# Mutating a minibinder against BLOC-1 subunit 1

The target is biogenesis of lysosome-related organelles complex 1 subunit 1.

Target sequence: MLSRLLREHQAKQNERKELQEKRRREAITAATCLTEALVDHLNVGVAQAYMNQRKLDHEVKTLQVQAAQFAKQTGQWIGMVENFNQALKEIGDVENWARSIELDMRTIATALEYVYKGQLQSASS

Starting binder sequence: SESIMALMFKALALRTVALADSEGWSREQRERAFGLLVDLARQMSDDPEERREMIRWARERLL

Structure prediction before any mutation:
Amino acid sequence: MLSRLLREHQAKQNERKELQEKRRREAITAATCLTEALVDHLNVGVAQAYMNQRKLDHEVKTLQVQAAQFAKQTGQWIGMVENFNQALKEIGDVENWARSIELDMRTIATALEYVYKGQLQSASS
Amino acid sequence: SESIMALMFKALALRTVALADSEGWSREQRERAFGLLVDLARQMSDDPEERREMIRWARERLL
């Protein structure tokens, strides 16, 4: 009778210890899963912010290339105007007019360049 | 819509017309200036349709 009660008490103590250890492992597993999920969530947020920054950098570089191409075209056009004005002097003595035409064309090119750059800046906003 | 090169050409053509009118240029002088504008249109545009319109527009105002 007494030795049976001792064996039953030890069996219940072992069962409690096994349950406590199972719950400890479950808590560690759950904390590990939560920690991994939080780390994954933060990494996704960082990756999305990085991708958005790369997209913005690409758009800025594209606009810079387009602005440089436009500045090259206007520079070539001013050279054509200078050559055209030189040929106009063969038609008549128009030195003052040729200077006035060149100045006006440079003013127009500058104004168009400003408008074009303003359109590019508006696209970035 | 009209290209920037076409607008720049038209601005130069209008100044050439103003010069011709101010100096009282003959038909022969205007035709020589128009030839220069045709050559310029060829340098400013590779698009045949755009060049034709630029040349037509300039002719109507200079000649």

Every structure and every effect on binding described here comes from a prediction model, so each is a plausible guess and not a measurement.

1. What does Met8Phe + Arg15Ala + Gln43Glu do to the starting binder? Predicted affinity falls, and the start remains the working design. Originally, binder Met8 lies against target Trp77, Ala109 and Leu112, and binder Gln43 against target Met80. Binder Arg15 forms a salt bridge with target Asp104, hydrogen bonds to Ser100 and touches Trp97 and Ile101. Alanine cannot make those polar bonds, but the variant has no reliable placement on the target, and no single mutation can be blamed.

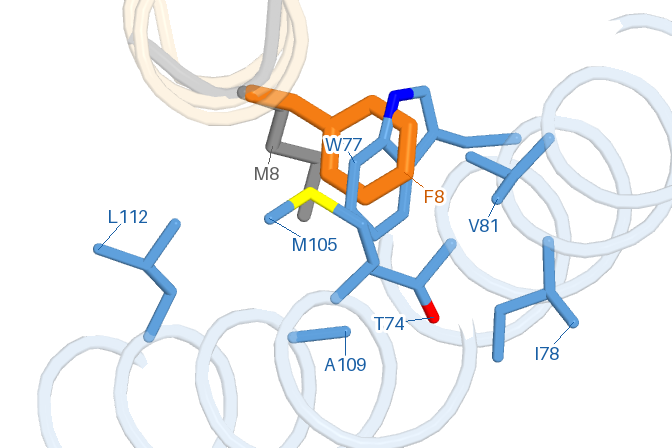
Met8Phe overlaid on the earlier pose near target Trp77, Ala109 and Leu112, with the old side chain gray, the new one orange and target residues blue. Dashes in these pictures mark polar contacts in a single prediction; the discussion ignores those that don't recur across predictions.

2. How does Ala11Met + Leu36Phe + Leu37Val fare? Predicted affinity is about the same, and the working design stays. On the binder's second helix, Phe36 keeps leucine's contacts with target Phe84, Ala87 and Leu88 and adds Ile91, while Val37 still meets target Phe84. Binder residue 11 trades target Met105 for Ala31. The pose shifts, with binder Leu12 moving from target Phe84 and Met105 to Val81 and Ile101, so gains and losses may simply cancel.

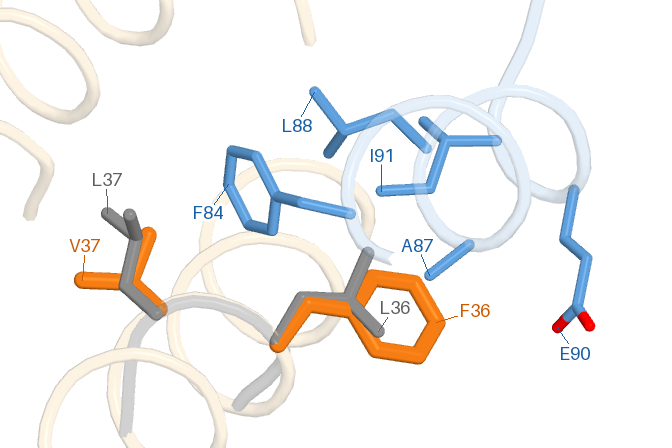
Leu36Phe and Leu37Val near target Phe84, Leu88 and Ile91, with the old binder overlaid on the new pose.

3. What happens with Met8Gln alone? It is predicted to be harmless, though it brings no gain and is not kept. Glutamine at this first-helix position still touches target Trp77 but gives up Ala109 and Leu112. Binder Ala11 and Ser22 also lose target Met105 and Trp97, respectively. That a polar side chain can stand in suggests methionine contributes little to this hydrophobic patch.

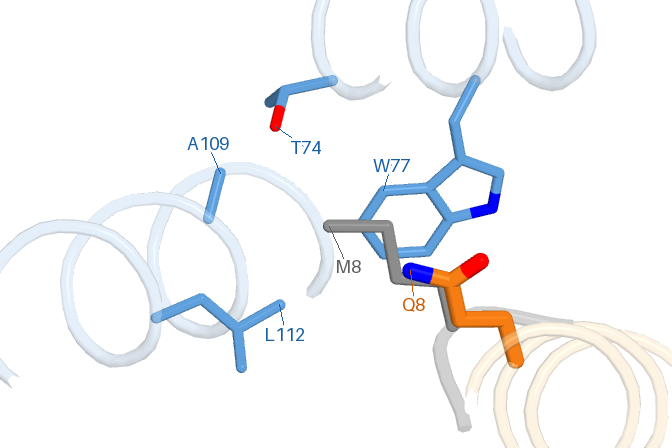
Met8Gln beside target Trp77, Ala109 and Leu112.

4. What comes of Arg15Phe + Ser22Tyr + Trp25Ile? The modelled interface deteriorates, and the variant is dropped. In the working design, binder Ser22 rests on target Trp97, and Trp25, in the binder's loop, rests on target Ile91. The variant's pose is too uncertain to show what replaces these contacts. Phenylalanine cannot supply arginine's charge opposite target Asp104, which is one possible cause.

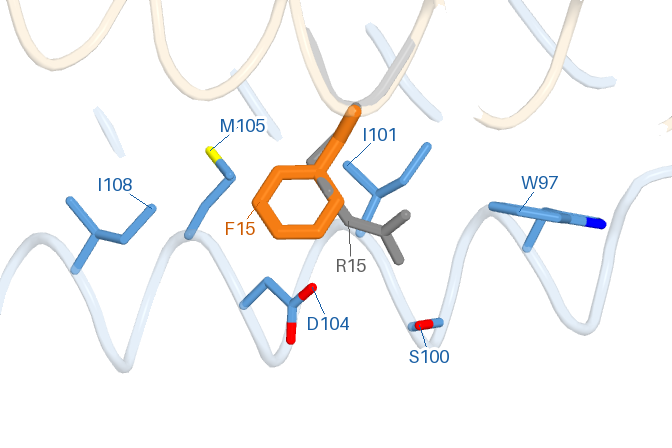
Arg15Phe overlaid on the earlier pose near target Trp97, Ile101 and Asp104.

5. What does Arg15Ile do by itself? It is expected to reduce affinity, so arginine stays. Here the loss belongs to one position on the binder's first helix. Isoleucine could in principle sit against target Ile101, but it can neither pair with Asp104 nor hydrogen bond to Ser100. No dependable pose emerges, and the likely lesson is that hydrophobic bulk cannot replace a long, positively charged side chain here.

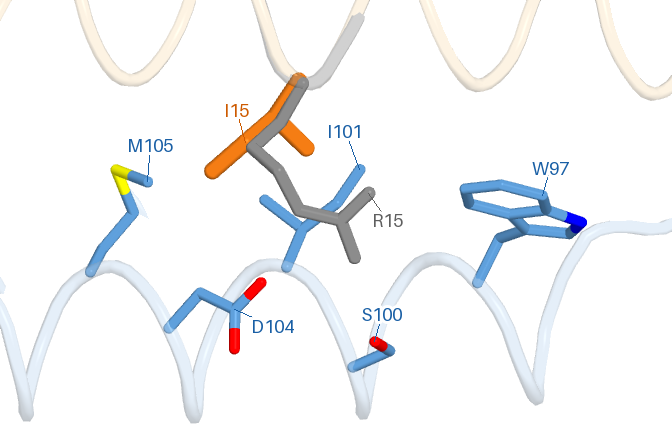
Arg15Ile overlaid on the earlier pose near target Ser100, Ile101 and Asp104.

6. How about Met8Ile? Predicted affinity hardly moves, and the working design is unchanged. The branched isoleucine makes no lasting contact with the target, where methionine reached Trp77, Ala109 and Leu112. The binder shifts, losing contacts with target Met105 while its Leu12, Thr16 and Leu36 pick up target Val81, Leu88 and Ile91, respectively. These may compensate, and Met8 again looks dispensable.

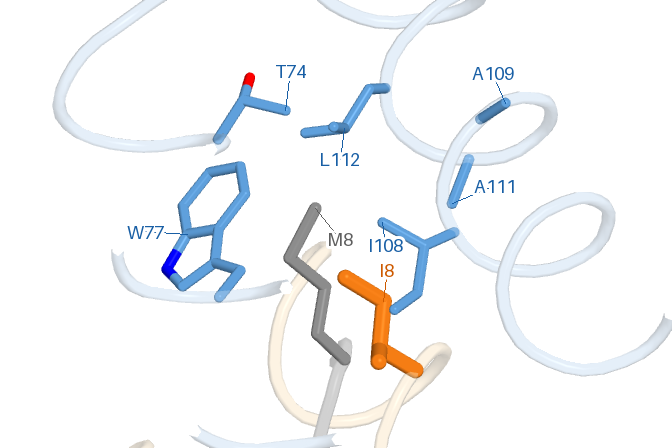
Met8Ile with target Trp77, Ala109 and Leu112.

7. Where does Phe9Ile + Arg15Val + Trp25Ile lead? To a predicted loss, and none of it is carried forward. Binder Phe9 has no stable target contact to lose, whereas Trp25 covers target Ile91 and Arg15 pairs with target Asp104. The variant cannot be placed with confidence. Valine probably shares isoleucine's shortcoming at position 15, although the other mutations may contribute.

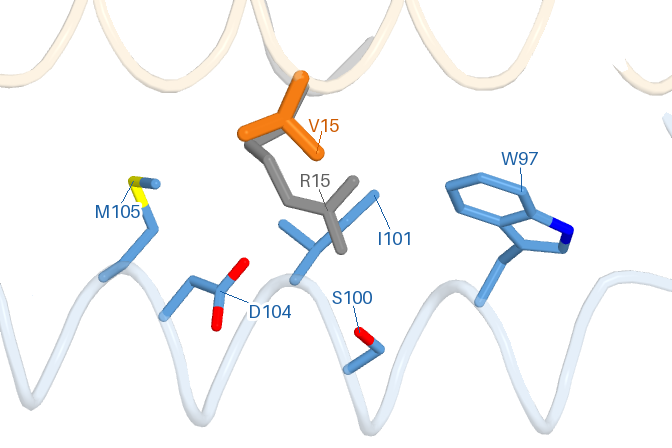
Arg15Val overlaid on the earlier pose near target Trp97, Ser100 and Asp104.

8. What is the effect of Met8Arg + Arg15Lys + Ala33Gln? The combination is predicted to be harmful and is set aside. Lysine preserves the charge at binder position 15, but Arg8 brings a new charge to the position facing target Trp77, Ala109 and Leu112. Gln33 adds bulk where the binder's alanine only grazes target Leu88 and Ile91. Either could be costly, but without a trustworthy pose or separate tests the cause stays open.

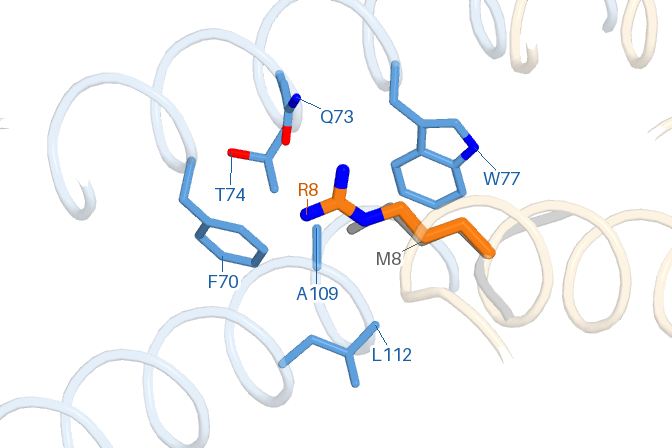
Met8Arg overlaid on the earlier pose near target Trp77, Ala109 and Leu112.

9. How does the binder respond to Leu12Trp? Predicted affinity falls, and leucine is retained. Leu12, on the binder's first helix, sits against target Phe84 and Met105, bridging two target helices. The tryptophan variant finds no convincing binding position, plausibly because its large, rigid ring does not fit a space that suits leucine.

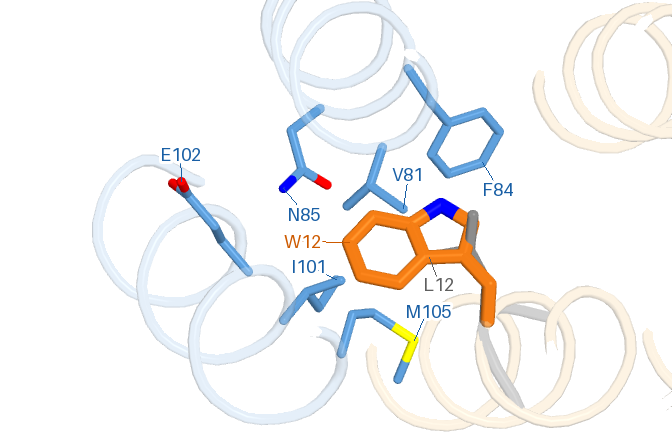
Leu12Trp overlaid on the earlier pose near target Val81, Phe84 and Met105.

10. What about Ile4Val + Leu12Arg + Ser22Ala? This variant is expected to reduce affinity and is discarded. It trims binder Ile4, which touches target Phe70, and binder Ser22, which touches target Trp97. It also puts a long, charged side chain where leucine met target Phe84 and Met105. Burying that charge is a reasonable suspect, though the new pose is uncertain and the mutations are not separated.

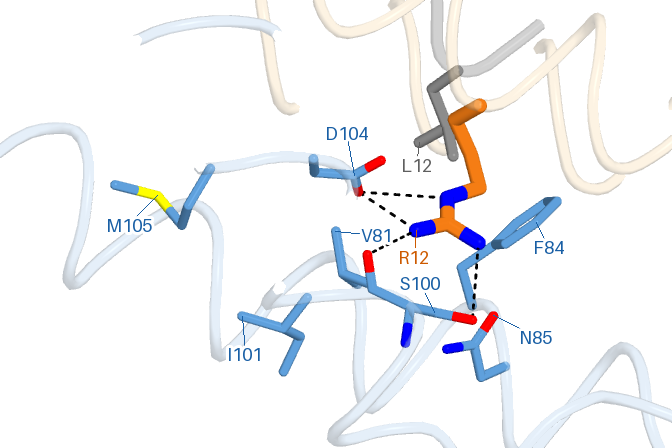
Leu12Arg among target Phe84, Ile101 and Met105.

11. What follows from Thr16Gly + Leu19Tyr + Leu36Ile? The modelled interface deteriorates, leaving the working design as it is. Binder Thr16 and Leu36 both lean on target Phe84, and binder Leu19 on target Val94 and Trp97. Glycine removes a side chain and tends to weaken helices, tyrosine needs more room, and isoleucine branches closer to the backbone. With no well-defined pose, any of these could be responsible.

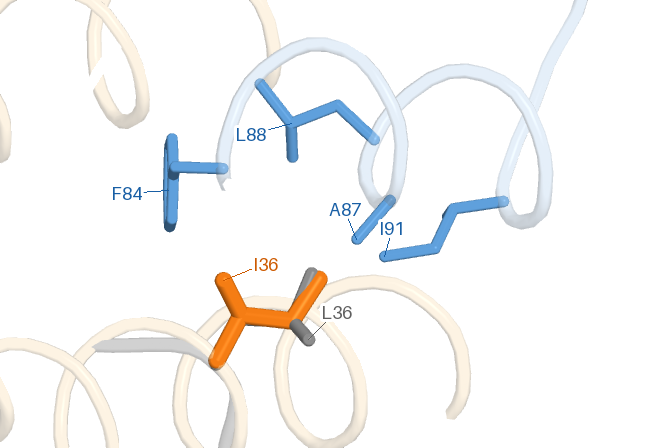
Leu36Ile overlaid on the earlier pose near target Phe84, Ala87 and Leu88.

12. How does Met8Phe + Ala18Glu + Leu19Val fare? Predicted affinity rises sharply, and this becomes the working design. Binder Phe8 keeps methionine's contacts with target Trp77, Ala109 and Leu112 and extends to Ile78, Val81 and Met105. Binder Glu18 lies against target Trp97, which alanine only brushed, and Val19 retains target Val94 and Trp97. Binder Glu23 and Leu36 gain packing against target Trp97 and Ile91, respectively. The aromatic ring seems to fill the hydrophobic patch more completely, but credit belongs to the set. Met8Phe was also in variant 1, so its companions evidently matter.

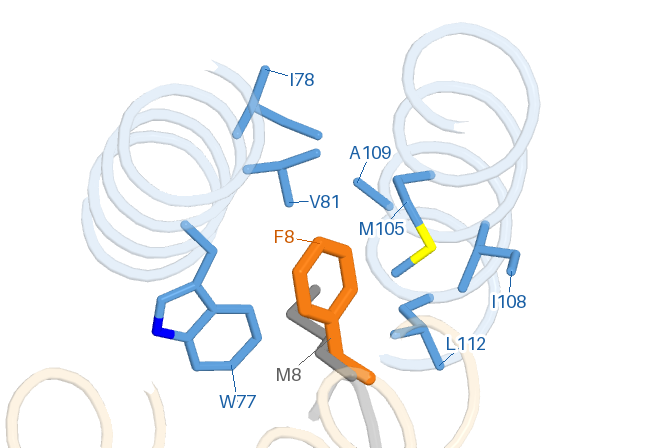
Met8Phe among target Trp77, Ile78, Val81, Met105, Ala109 and Leu112.

13. What does Leu7Gln do to this new working design? It brings a large predicted loss and is not kept. Binder Leu7 has no persistent target contact in the working design, and glutamine merely skims target Cys33 and Ala37, outside the main site. Yet binder Ile4 loses target Phe70, and Phe8 loses target Ile78 and Ala109. The effect looks indirect: leucine may help seat this end of the first helix.

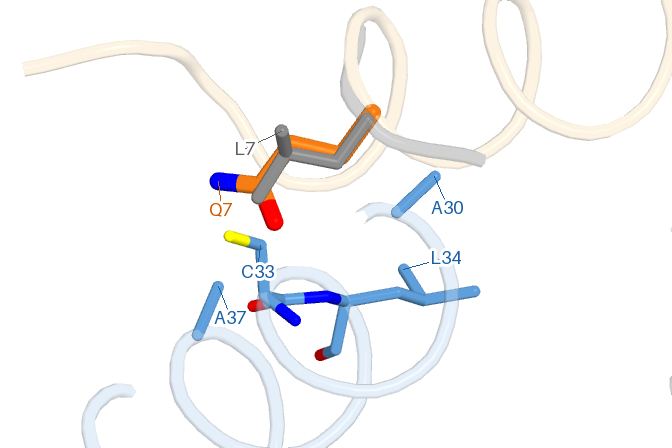
Leu7Gln near target Cys33 and Ala37, with the old binder overlaid on the new pose.

14. What happens with Leu12Tyr? Predicted affinity falls steeply, so leucine stays. Its packing against target Phe84 and Met105 gives way to a complex that cannot be modelled reliably. Tyrosine, tryptophan and arginine are all larger than leucine and all carry a polar group, which suggests that binder position 12 needs a compact, nonpolar side chain.

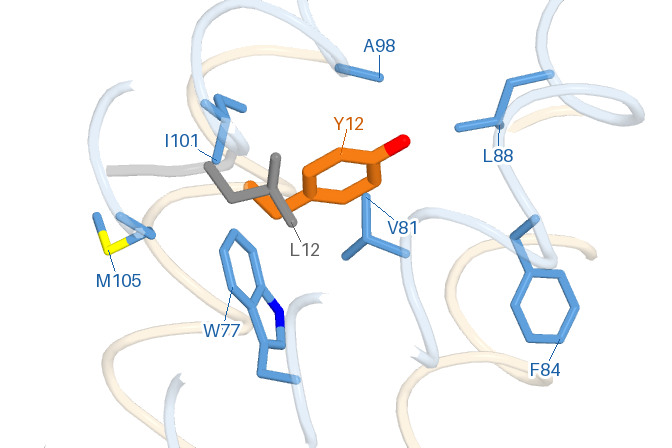
Leu12Tyr among target Val81, Phe84 and Met105.

15. And Phe34Tyr? It is predicted to be helpful and joins the working design. The mutation adds a hydroxyl to a ring on the binder's second helix. Neither residue makes sustained contact with the target, so the contacts do not explain the gain.

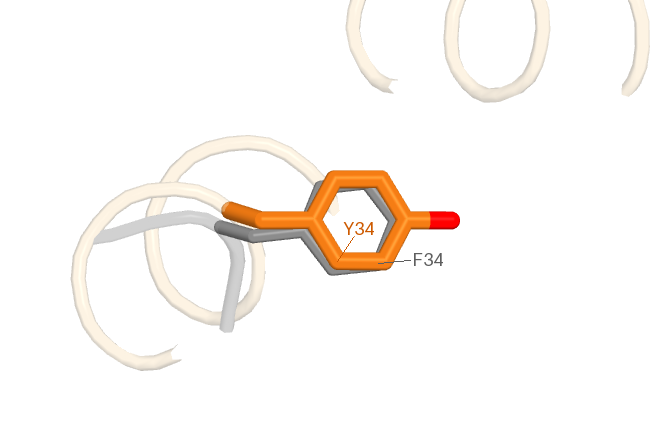
Phe34Tyr, with no target residue close enough to be drawn.

16. What comes of Phe8Tyr + Ala11Val + Leu37Pro? The modelled interface deteriorates badly, and the variant is dropped. Tyr8 adds a hydroxyl to the binder ring that faces target Trp77, Val81 and their hydrophobic neighbours. Val11 enlarges a small residue against target Met105. Pro37 replaces a leucine touching target Phe84 and may kink the binder's second helix. All are plausible liabilities, and there is no credible pose to distinguish them.

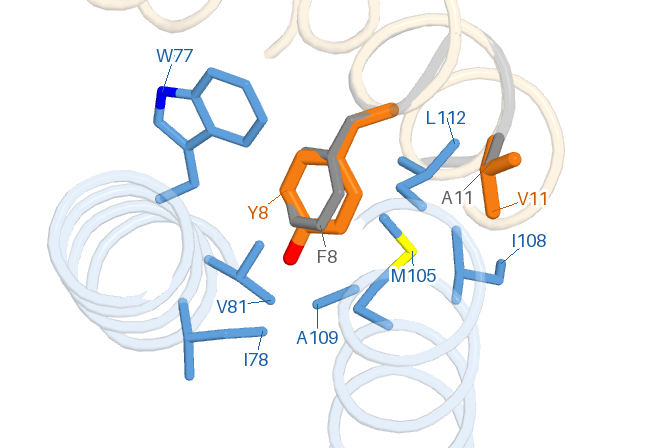
Phe8Tyr and Ala11Val overlaid on the earlier pose near target Trp77, Met105 and Leu112.

17. Where does Ser22Leu + Arg32Met + Gln43Phe lead? It is expected to reduce affinity greatly, and the working design stands. Binder Arg32 hydrogen bonds to the backbone of target Glu90 and rests on Ile91, and methionine's side chain cannot donate that bond. The other mutations put larger hydrophobic groups beside target Trp97 and Met80. The variant's placement is unresolved, so both the missing bond and crowding remain guesses.

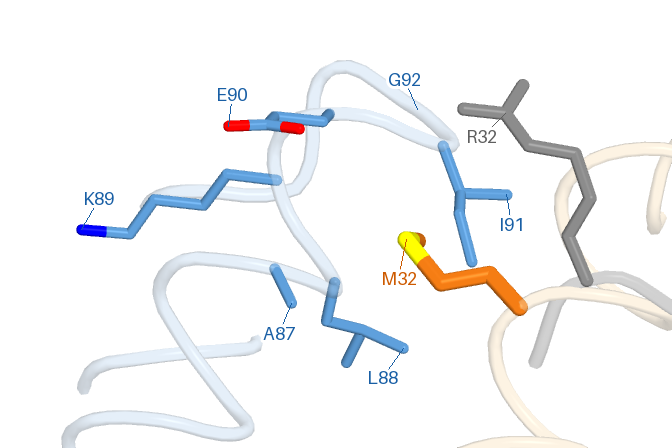
Arg32Met overlaid on the earlier pose near target Glu90 and Ile91.

18. What is the effect of Ala6Glu + Arg15Lys + Leu40Phe? The modelled interface improves, and all three mutations are carried forward. Binder Phe40 keeps leucine's contact with target Met80 and also reaches Val81 and Phe84. Binder Lys15 loses the hydrogen bond to target Ser100 but preserves the Asp104 salt bridge and the Ile101 contact. Position 6 has no regular target partner before or after, while binder Ile4 and Val19 let go of target Trp77 and Val94, respectively. The broader packing of Phe40 may drive the gain, though it is not tested alone. Lysine is evidently acceptable here, which casts suspicion on its companions in variant 8.

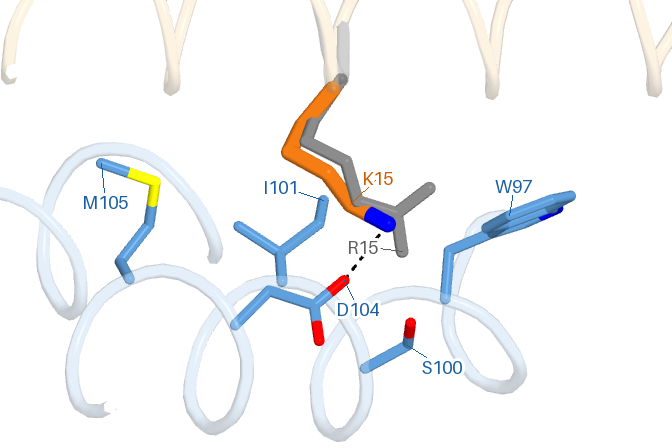
Arg15Lys beside target Ser100, Ile101 and Asp104.

The best design overall is variant 18, a large predicted gain over the start, with a confidently modelled interface. It carries Ala6Glu + Met8Phe + Arg15Lys + Ala18Glu + Leu19Val + Phe34Tyr + Leu40Phe.

Final binder sequence: SESIMELFFKALALKTVEVADSEGWSREQRERAYGLLVDFARQMSDDPEERREMIRWARERLL

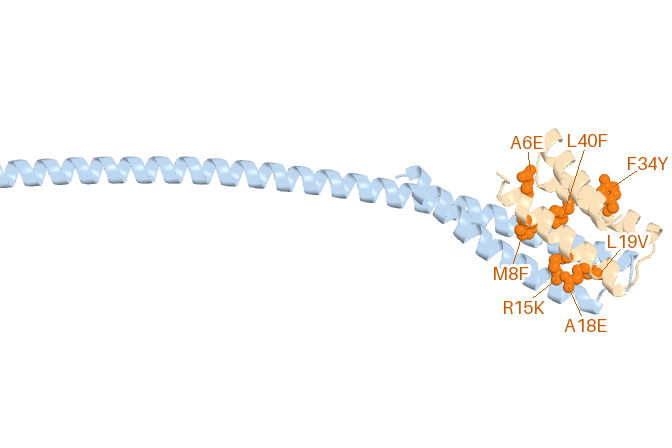
The whole final complex, with the target pale blue, the binder pale orange and side chains that differ from the start as orange spheres.

So what does this target want? The predictions favor a broad hydrophobic face across both binder helices, supported by well-placed polar bonds. On the first helix, they favor phenylalanine at position 8, spanning the patch around target Trp77, Val81 and Leu112, though it only gained alongside Glu18 and Val19. They also favor leucine at 12 against target Phe84 and Met105, and a positive charge at 15, arginine or lysine, opposite target Asp104. Binder Leu7 is worth keeping and touches target Leu112 in the final model, while binder Glu18, Val19, Ser22 and Glu23 gather around target Trp97.

On the second helix, the favored design has hydrophobic Leu36, Leu37 and Phe40 converging on target Phe84. Binder Gln29 and Arg32 hydrogen bond to the target backbone at Ile91 and Glu90, and the loop's Trp25 covers target Ile91. Tyrosine is preferred at binder position 34, for reasons the contacts do not reveal.

The predictions argue most directly against an uncharged hydrophobic residue at binder position 15, a bulky aromatic at 12 and glutamine at 7. Arginine or tyrosine at 8, arginine at 12, glycine or proline within the helices and removal of Arg32 also deserve caution, although their predicted losses all came in combination with other mutations.